Design review: a minibinder against adenosine kinase from Schistosoma

The target is adenosine kinase from the parasite Schistosoma, and the binder is a minibinder of 65 residues.

Target sequence: MRNLPEGYVFGMGNPLLDILVDADDYMYERYELQKDNAILAEEKHMEIYEEIQKRKDAKYVAGGATLNTVKMIQWILQKPFVCSYVGCIGSDLPGKYIKNDCRGLDVLTDFQITTKPLKTGKVAILISENLRSMVTYLGAACDLSLAHIEQPHVWSLVEKAQVYYIAVSLNCVI

Starting binder, the first baseline: MRREREVSFEELLELLDEAPPTDYIADPRGDTAEFYFSLRDPDGERFYVSVTMTREQYLELLERR

Every structure here is a computed model, and every effect on binding is a prediction, not a measurement.

The first mutant is Y36E/Y58H. In the baseline, binder Y36 on strand 2 lies against the target's L20, and Y58 on helix 2 covers the target's M72, W75 and I76. The mutant is less likely to bind, by the model, so the baseline stays. E36 forms a salt bridge with the target's R132, but binder D23 loses its own bridge to that arginine. H58 keeps W75 and I76 but loses M72, and I25 comes away from V61. The new charge pair may only replace an old one, while nonpolar contact shrinks.

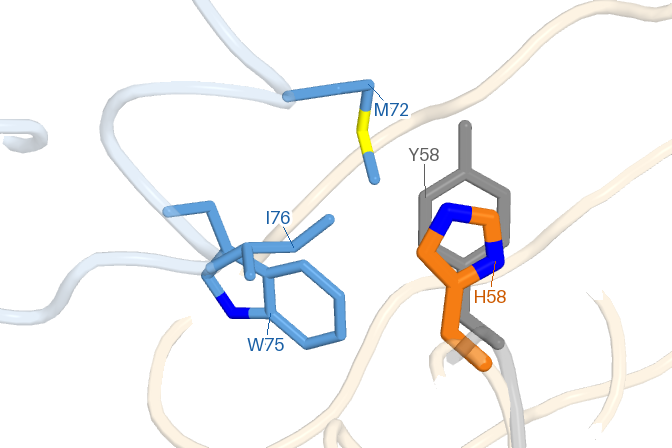
Binder mutation Y58H beside the target's M72, W75 and I76, with the old side chain in gray, the new one in orange and target residues in blue. Here and below, any dashes link polar atoms that lie close in one sampled model; the description keeps to bonds found in a majority of the models.

Next comes R29W/D31Y. Binder R29, on strand 1, hydrogen-bonds to the target's Y97, and D31, in the following loop, makes slight contact with W75. This mutant is expected to be a much weaker binder, and the baseline is kept. W29 and Y31 both make only light contact with W75, and the bond to Y97 is gone. Tryptophan cannot replace arginine's charge, which probably matters here, though the two mutations are not separated.

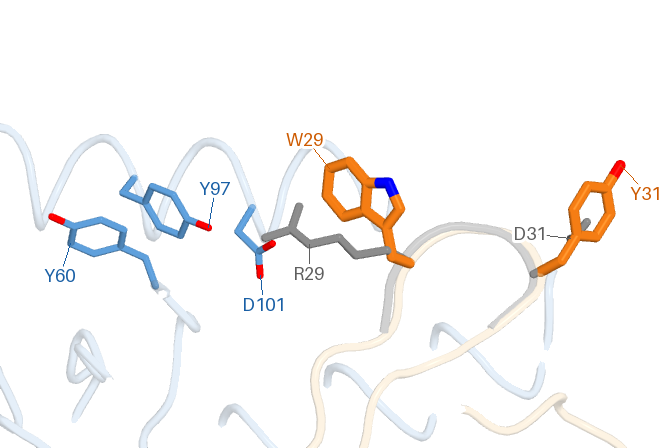
Binder mutations R29W and D31Y near the target's Y60, Y97 and D101.

In R3F/F35W, binder R3 starts in the N-terminal loop, lightly touching the target's D22 and N130, while F35 on strand 2 rests on M72. The mutant ranks about level with the baseline, which is retained. F3 now makes a hydrogen bond to N130 through its backbone, and W35 still rests on M72. One aromatic ring for another at position 35 seems to be tolerated.

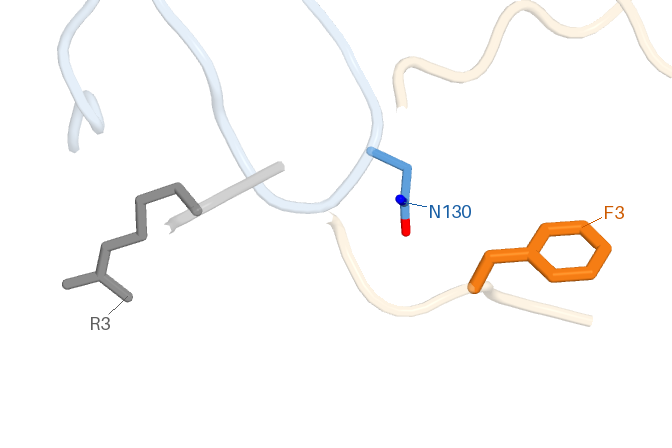
Binder mutation R3F near the target's N130.

D31W/T32W puts two large aromatics side by side where the loop enters strand 2. Both original residues make slight contact with the target's W75. The mutant is a poorer predicted binder, and the baseline does not change. W31 and W32 touch W75 no more firmly than D31 and T32 did, so the added bulk appears to buy no real contact.

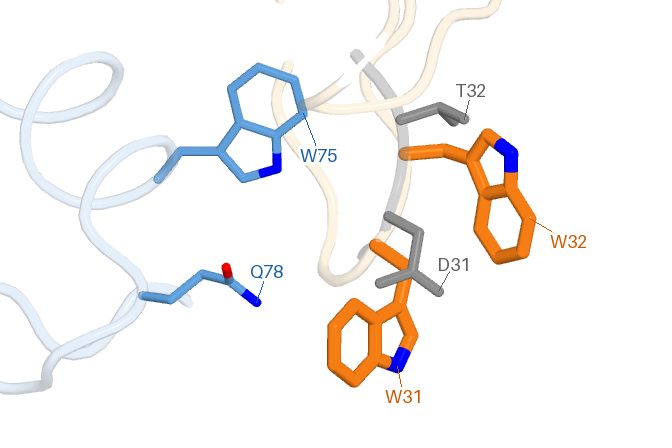
Binder mutations D31W and T32W beside the target's W75 and Q78.

The mutant I25Q/G30V changes a strand 1 residue packed on the target's V61 and a loop glycine whose backbone hydrogen-bonds to W75. It ranks lower, and the baseline stands. Q25 hydrogen-bonds to the target's D18 and R132 but leaves V61, while V30 loses the backbone bond. R29's backbone picks up a bond to W75, yet R29 no longer reaches Y97, and D23 loses R132 to binder E4. Swapping a greasy side chain for a polar one beside V61 is a likely part of the cost.

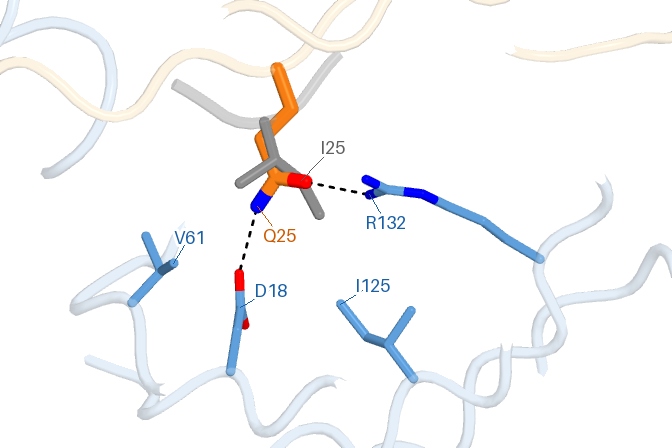
Binder mutation I25Q near the target's D18, V61, I125 and R132.

A26N/P28I works on the middle of strand 1. Binder A26 packs on the target's M72, and P28 sits among K71, M72, W75 and L105. The mutant is about as likely to bind as the baseline, by the model, and is not carried forward. N26 leaves M72 for a light touch on V61, while I28 keeps K71, W75 and L105. Isoleucine is also nonpolar, which may be why position 28 accepts it.

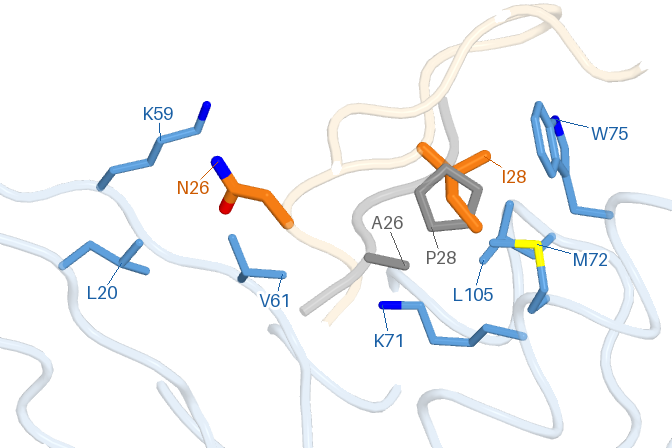
Binder mutations A26N and P28I near the target's L20, K59, V61, K71, M72, W75 and L105.

With A33P/R55F, the changes fall on strand 2 and helix 2. Binder A33 packs on the target's W75. R55 hydrogen-bonds to the backbone of W75 and lies along W75, I76 and Q78. The mutant is expected to be a far weaker binder, and the baseline remains. The model finds no reliable placement for it, so its new contacts cannot be read. Proline lacks the backbone hydrogen that strands use for pairing, and phenylalanine lacks arginine's charge; either could contribute.

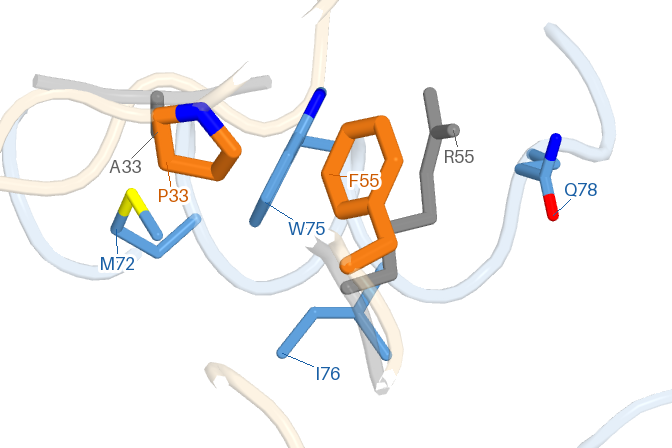
Binder mutations A33P and R55F, laid onto the earlier pose beside the target's M72, W75, I76 and Q78.

P28W/G30W returns to two positions already described: P28, among K71, M72, W75 and L105, and G30, whose backbone bonds to W75. It ranks far lower, leaving the baseline in place. Again no trustworthy pose emerges. Two large side chains may simply be too bulky for this stretch, but the model does not show which one does the harm.

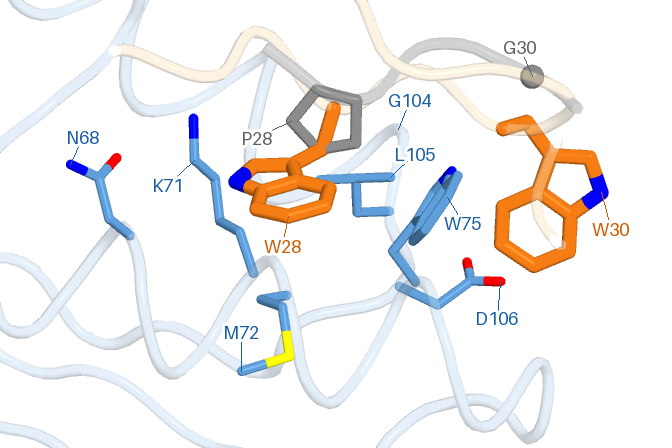
Binder mutations P28W and G30W near the target's N68, K71, M72, W75, G104, L105 and D106.

E4K/R55Q reverses a charge in the N-terminal loop, where E4 lightly touches the target's N130, and shortens R55 on helix 2. The mutant comes out roughly equal to the baseline, which is kept. K4 makes light contact with D22, K59 and N130. Q55 loses the hydrogen bond to W75's backbone but still packs on W75, I76 and Q78, which may be enough to hold this edge.

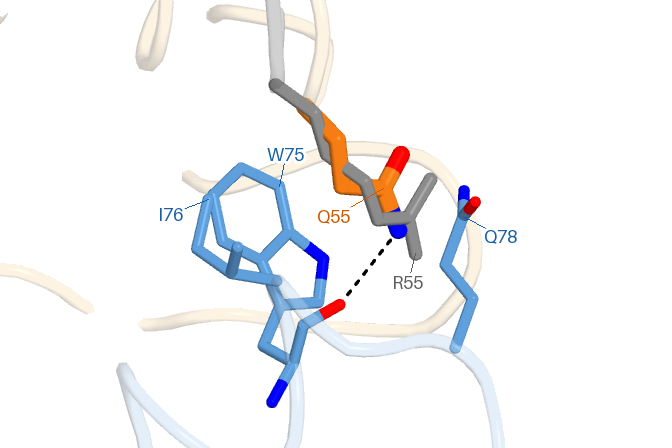
Binder mutation R55Q beside the target's W75, I76 and Q78.

In M1L/R46K, binder M1 has no steady contact with the target, and R46 on strand 3 forms a salt bridge with D36. The mutant is a better predicted binder and becomes the new baseline. L1 settles on the target's L20, V21 and K59, and the backbone of R2 gains a hydrogen bond to D22. K46 keeps the bridge to D36 and also packs on L131. The new nonpolar contact at the N-terminus is a plausible source of the gain, though the two mutations arrive together.

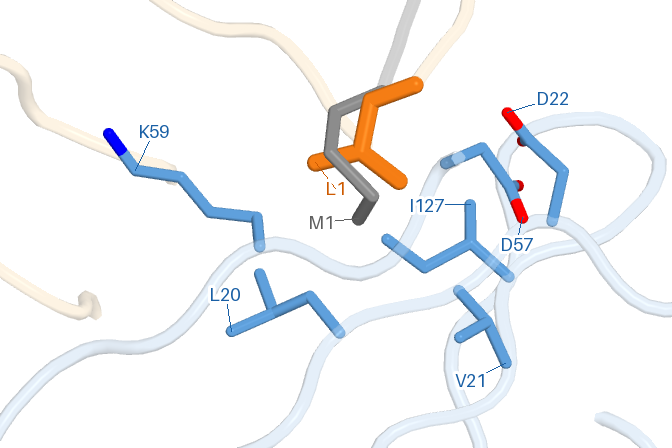
Binder mutation M1L near the target's L20, V21, D22, D57, K59 and I127.

From this baseline, D27M/K46Q removes two charges. Binder D27 on strand 1 forms a salt bridge with the target's K59 and packs on V61, despite lying near the like-charged D101; K46 holds D36. The mutant is much less likely to bind, by the model, and the baseline is unchanged. M27 still packs on K59 and V61, but both salt bridges vanish, as does R29's bond to Y97. Losing two charge pairs probably weighs more than the contact that remains.

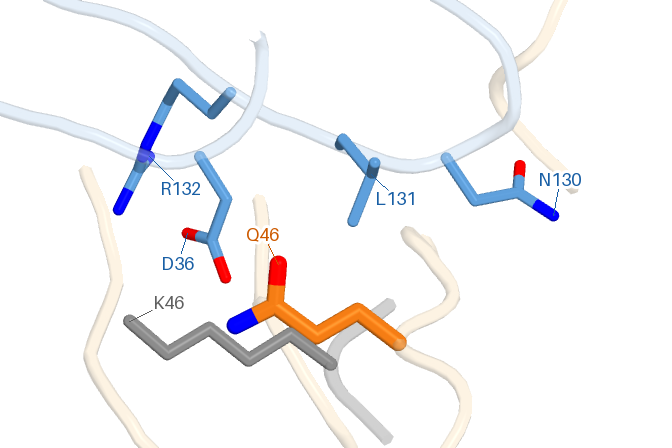
Binder mutation K46Q near the target's D36, N130, L131 and R132.

A26I/G30F enlarges the residue on M72 and the loop glycine bonded to W75. This mutant ranks far lower, and the baseline holds. I26 packs on N68 and M72, and its backbone bonds to K71. F30 only brushes W75, although the backbones of R29 and T32 now bond to it. R29 loses Y97, and R2 loses D22. The added contacts seem not to make up for this rearrangement.

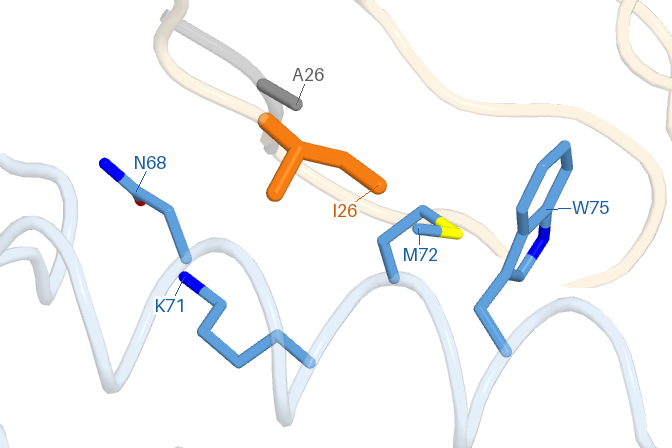
Binder mutation A26I near the target's N68, K71, M72 and W75.

S38D/R55N pairs a strand 2 serine that has no steady target contact with the helix 2 arginine lying on W75, I76 and Q78. The mutant is expected to be a weaker binder, so the baseline stays. D38 gains a salt bridge with the target's R132. N55 keeps the hydrogen bond to W75's backbone but no longer packs on I76, perhaps because asparagine is shorter.

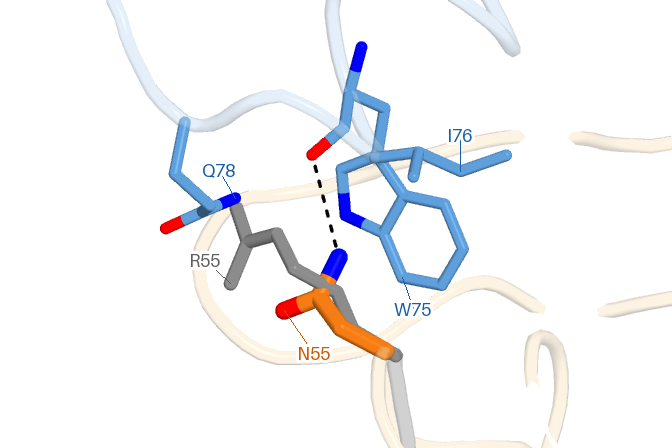
Binder mutation R55N beside the target's W75, I76 and Q78.

D27K/L59I reverses the charge at the residue bridged to K59 and reshapes a helix 2 leucine that lightly touches I76. The result is a far poorer predicted binder, and the baseline is retained. K27 hydrogen-bonds to the backbone of Y60 and still packs on V61, but it cannot pair with K59, since both are positive. I59 touches I76 as lightly as before, so the charge reversal is the likelier problem.

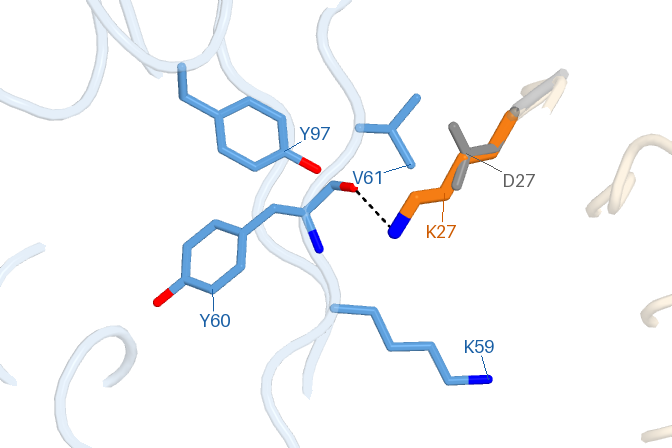
Binder mutation D27K near the target's K59, Y60, V61 and Y97.

A26I/P28E combines a larger residue over M72 with an acid in place of the proline among K71, M72, W75 and L105. It ranks lower, and the baseline does not move. E28 forms a salt bridge with K71 but sits near the like-charged D101 and loses M72. I26 packs on N68, K71 and M72, while R29 lets go of Y97. The acid's gain at K71 may be offset by D101.

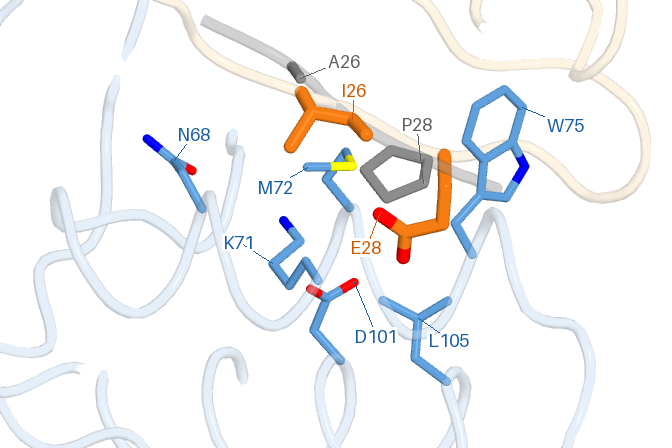
Binder mutations A26I and P28E near the target's N68, K71, M72, W75, D101 and L105.

In A33V/L59G, binder A33 packs on W75 and L59 has only light contact with I76. The mutant is predicted to bind about as well as the baseline, which is kept. V33 reaches M72 as well as W75, and G59 has no steady contact. A modest nonpolar residue seems to fit at position 33, though its gain could be masking a small loss at 59.

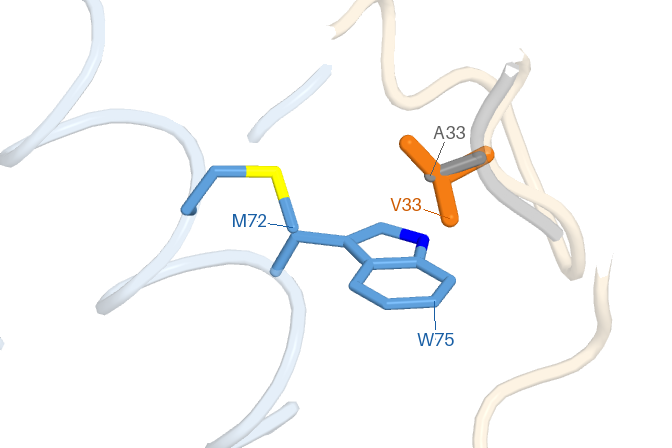
Binder mutation A33V beside the target's M72 and W75.

A26L/E34P changes the residue on M72 and a strand 2 glutamate that forms a salt bridge with K59. The mutant is expected to be a far weaker binder, and the baseline stands. L26 still packs on M72, but P34 has no steady contact, the pose shifts, and L1 leaves L20, V21 and K59. The lost charge pair, the proline in a strand, or both may be to blame.

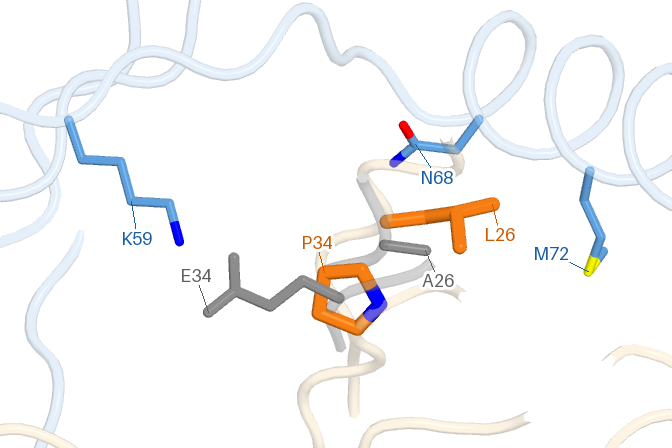
Binder mutations A26L and E34P near the target's K59, N68 and M72.

E4Y/Y36K changes an N-terminal loop residue with no steady target contact and a strand 2 tyrosine packed on K59. The mutant is more likely to bind, by the model, and becomes the new baseline. Y4 packs on I127, and neighboring R3 hydrogen-bonds to the backbone of A23 and packs on I127 and S128. K36 lies near the like-charged K59, so the contacts do not explain any benefit from it. The aromatic contact at I127 is the more plausible help.

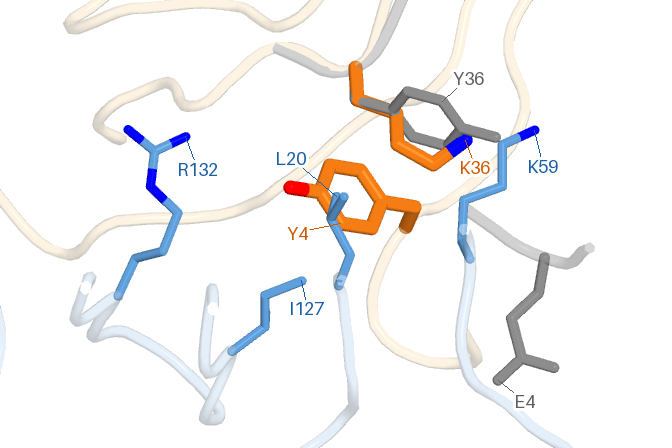
Binder mutations E4Y and Y36K near the target's L20, K59, I127 and R132.

That mutant is the best design overall, and it ranks far higher than the starting binder. It carries M1L, E4Y, Y36K and R46K.

Final binder: LRRYREVSFEELLELLDEAPPTDYIADPRGDTAEFKFSLRDPDGEKFYVSVTMTREQYLELLERR

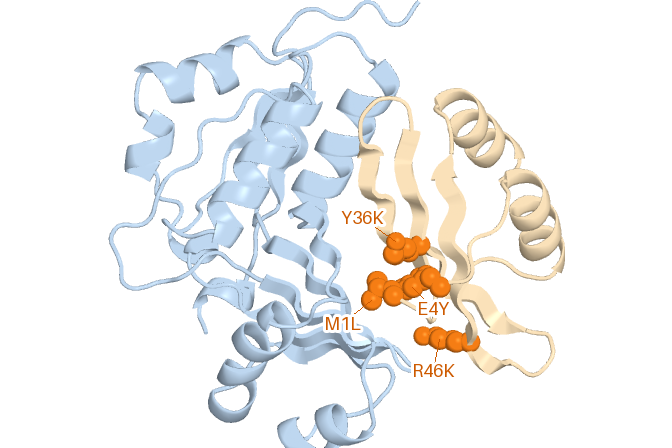
The whole final complex, with the target in pale blue, the binder in pale orange and the side chains that differ from the start as orange spheres.

The predictions favor a binder that meets this target in three places. At the N-terminus, they favor a nonpolar residue at position 1, over L20, V21 and K59, and an aromatic at position 4, against I127; both came with a second mutation, so their individual shares are unproven. Along strands 1 and 2, charges should match: an acid at 27 and at 34 for K59, and a base at 46 for D36. Every mutant that loses one of these pairs ranks far lower, though always with another mutation present. R29 is worth keeping for Y97, since each modelled complex that loses that bond ranks lower.

Around M72 and W75, the favored surface is compact and mostly nonpolar. Position 28 takes proline or isoleucine at similar rank, while glutamate and tryptophan appear in poorer mutants. Position 33 takes alanine or valine. Glycine suits position 30, where valine, phenylalanine and tryptophan all appear in lower-ranked mutants. At 55, arginine or glutamine looks safer than asparagine or phenylalanine. The things to avoid are proline within strand 2, bulky aromatics around the loop at 29 to 32, and a lost or reversed charge opposite K59. Most of these lessons rest on paired mutations, so single changes would be the cleanest way to test them.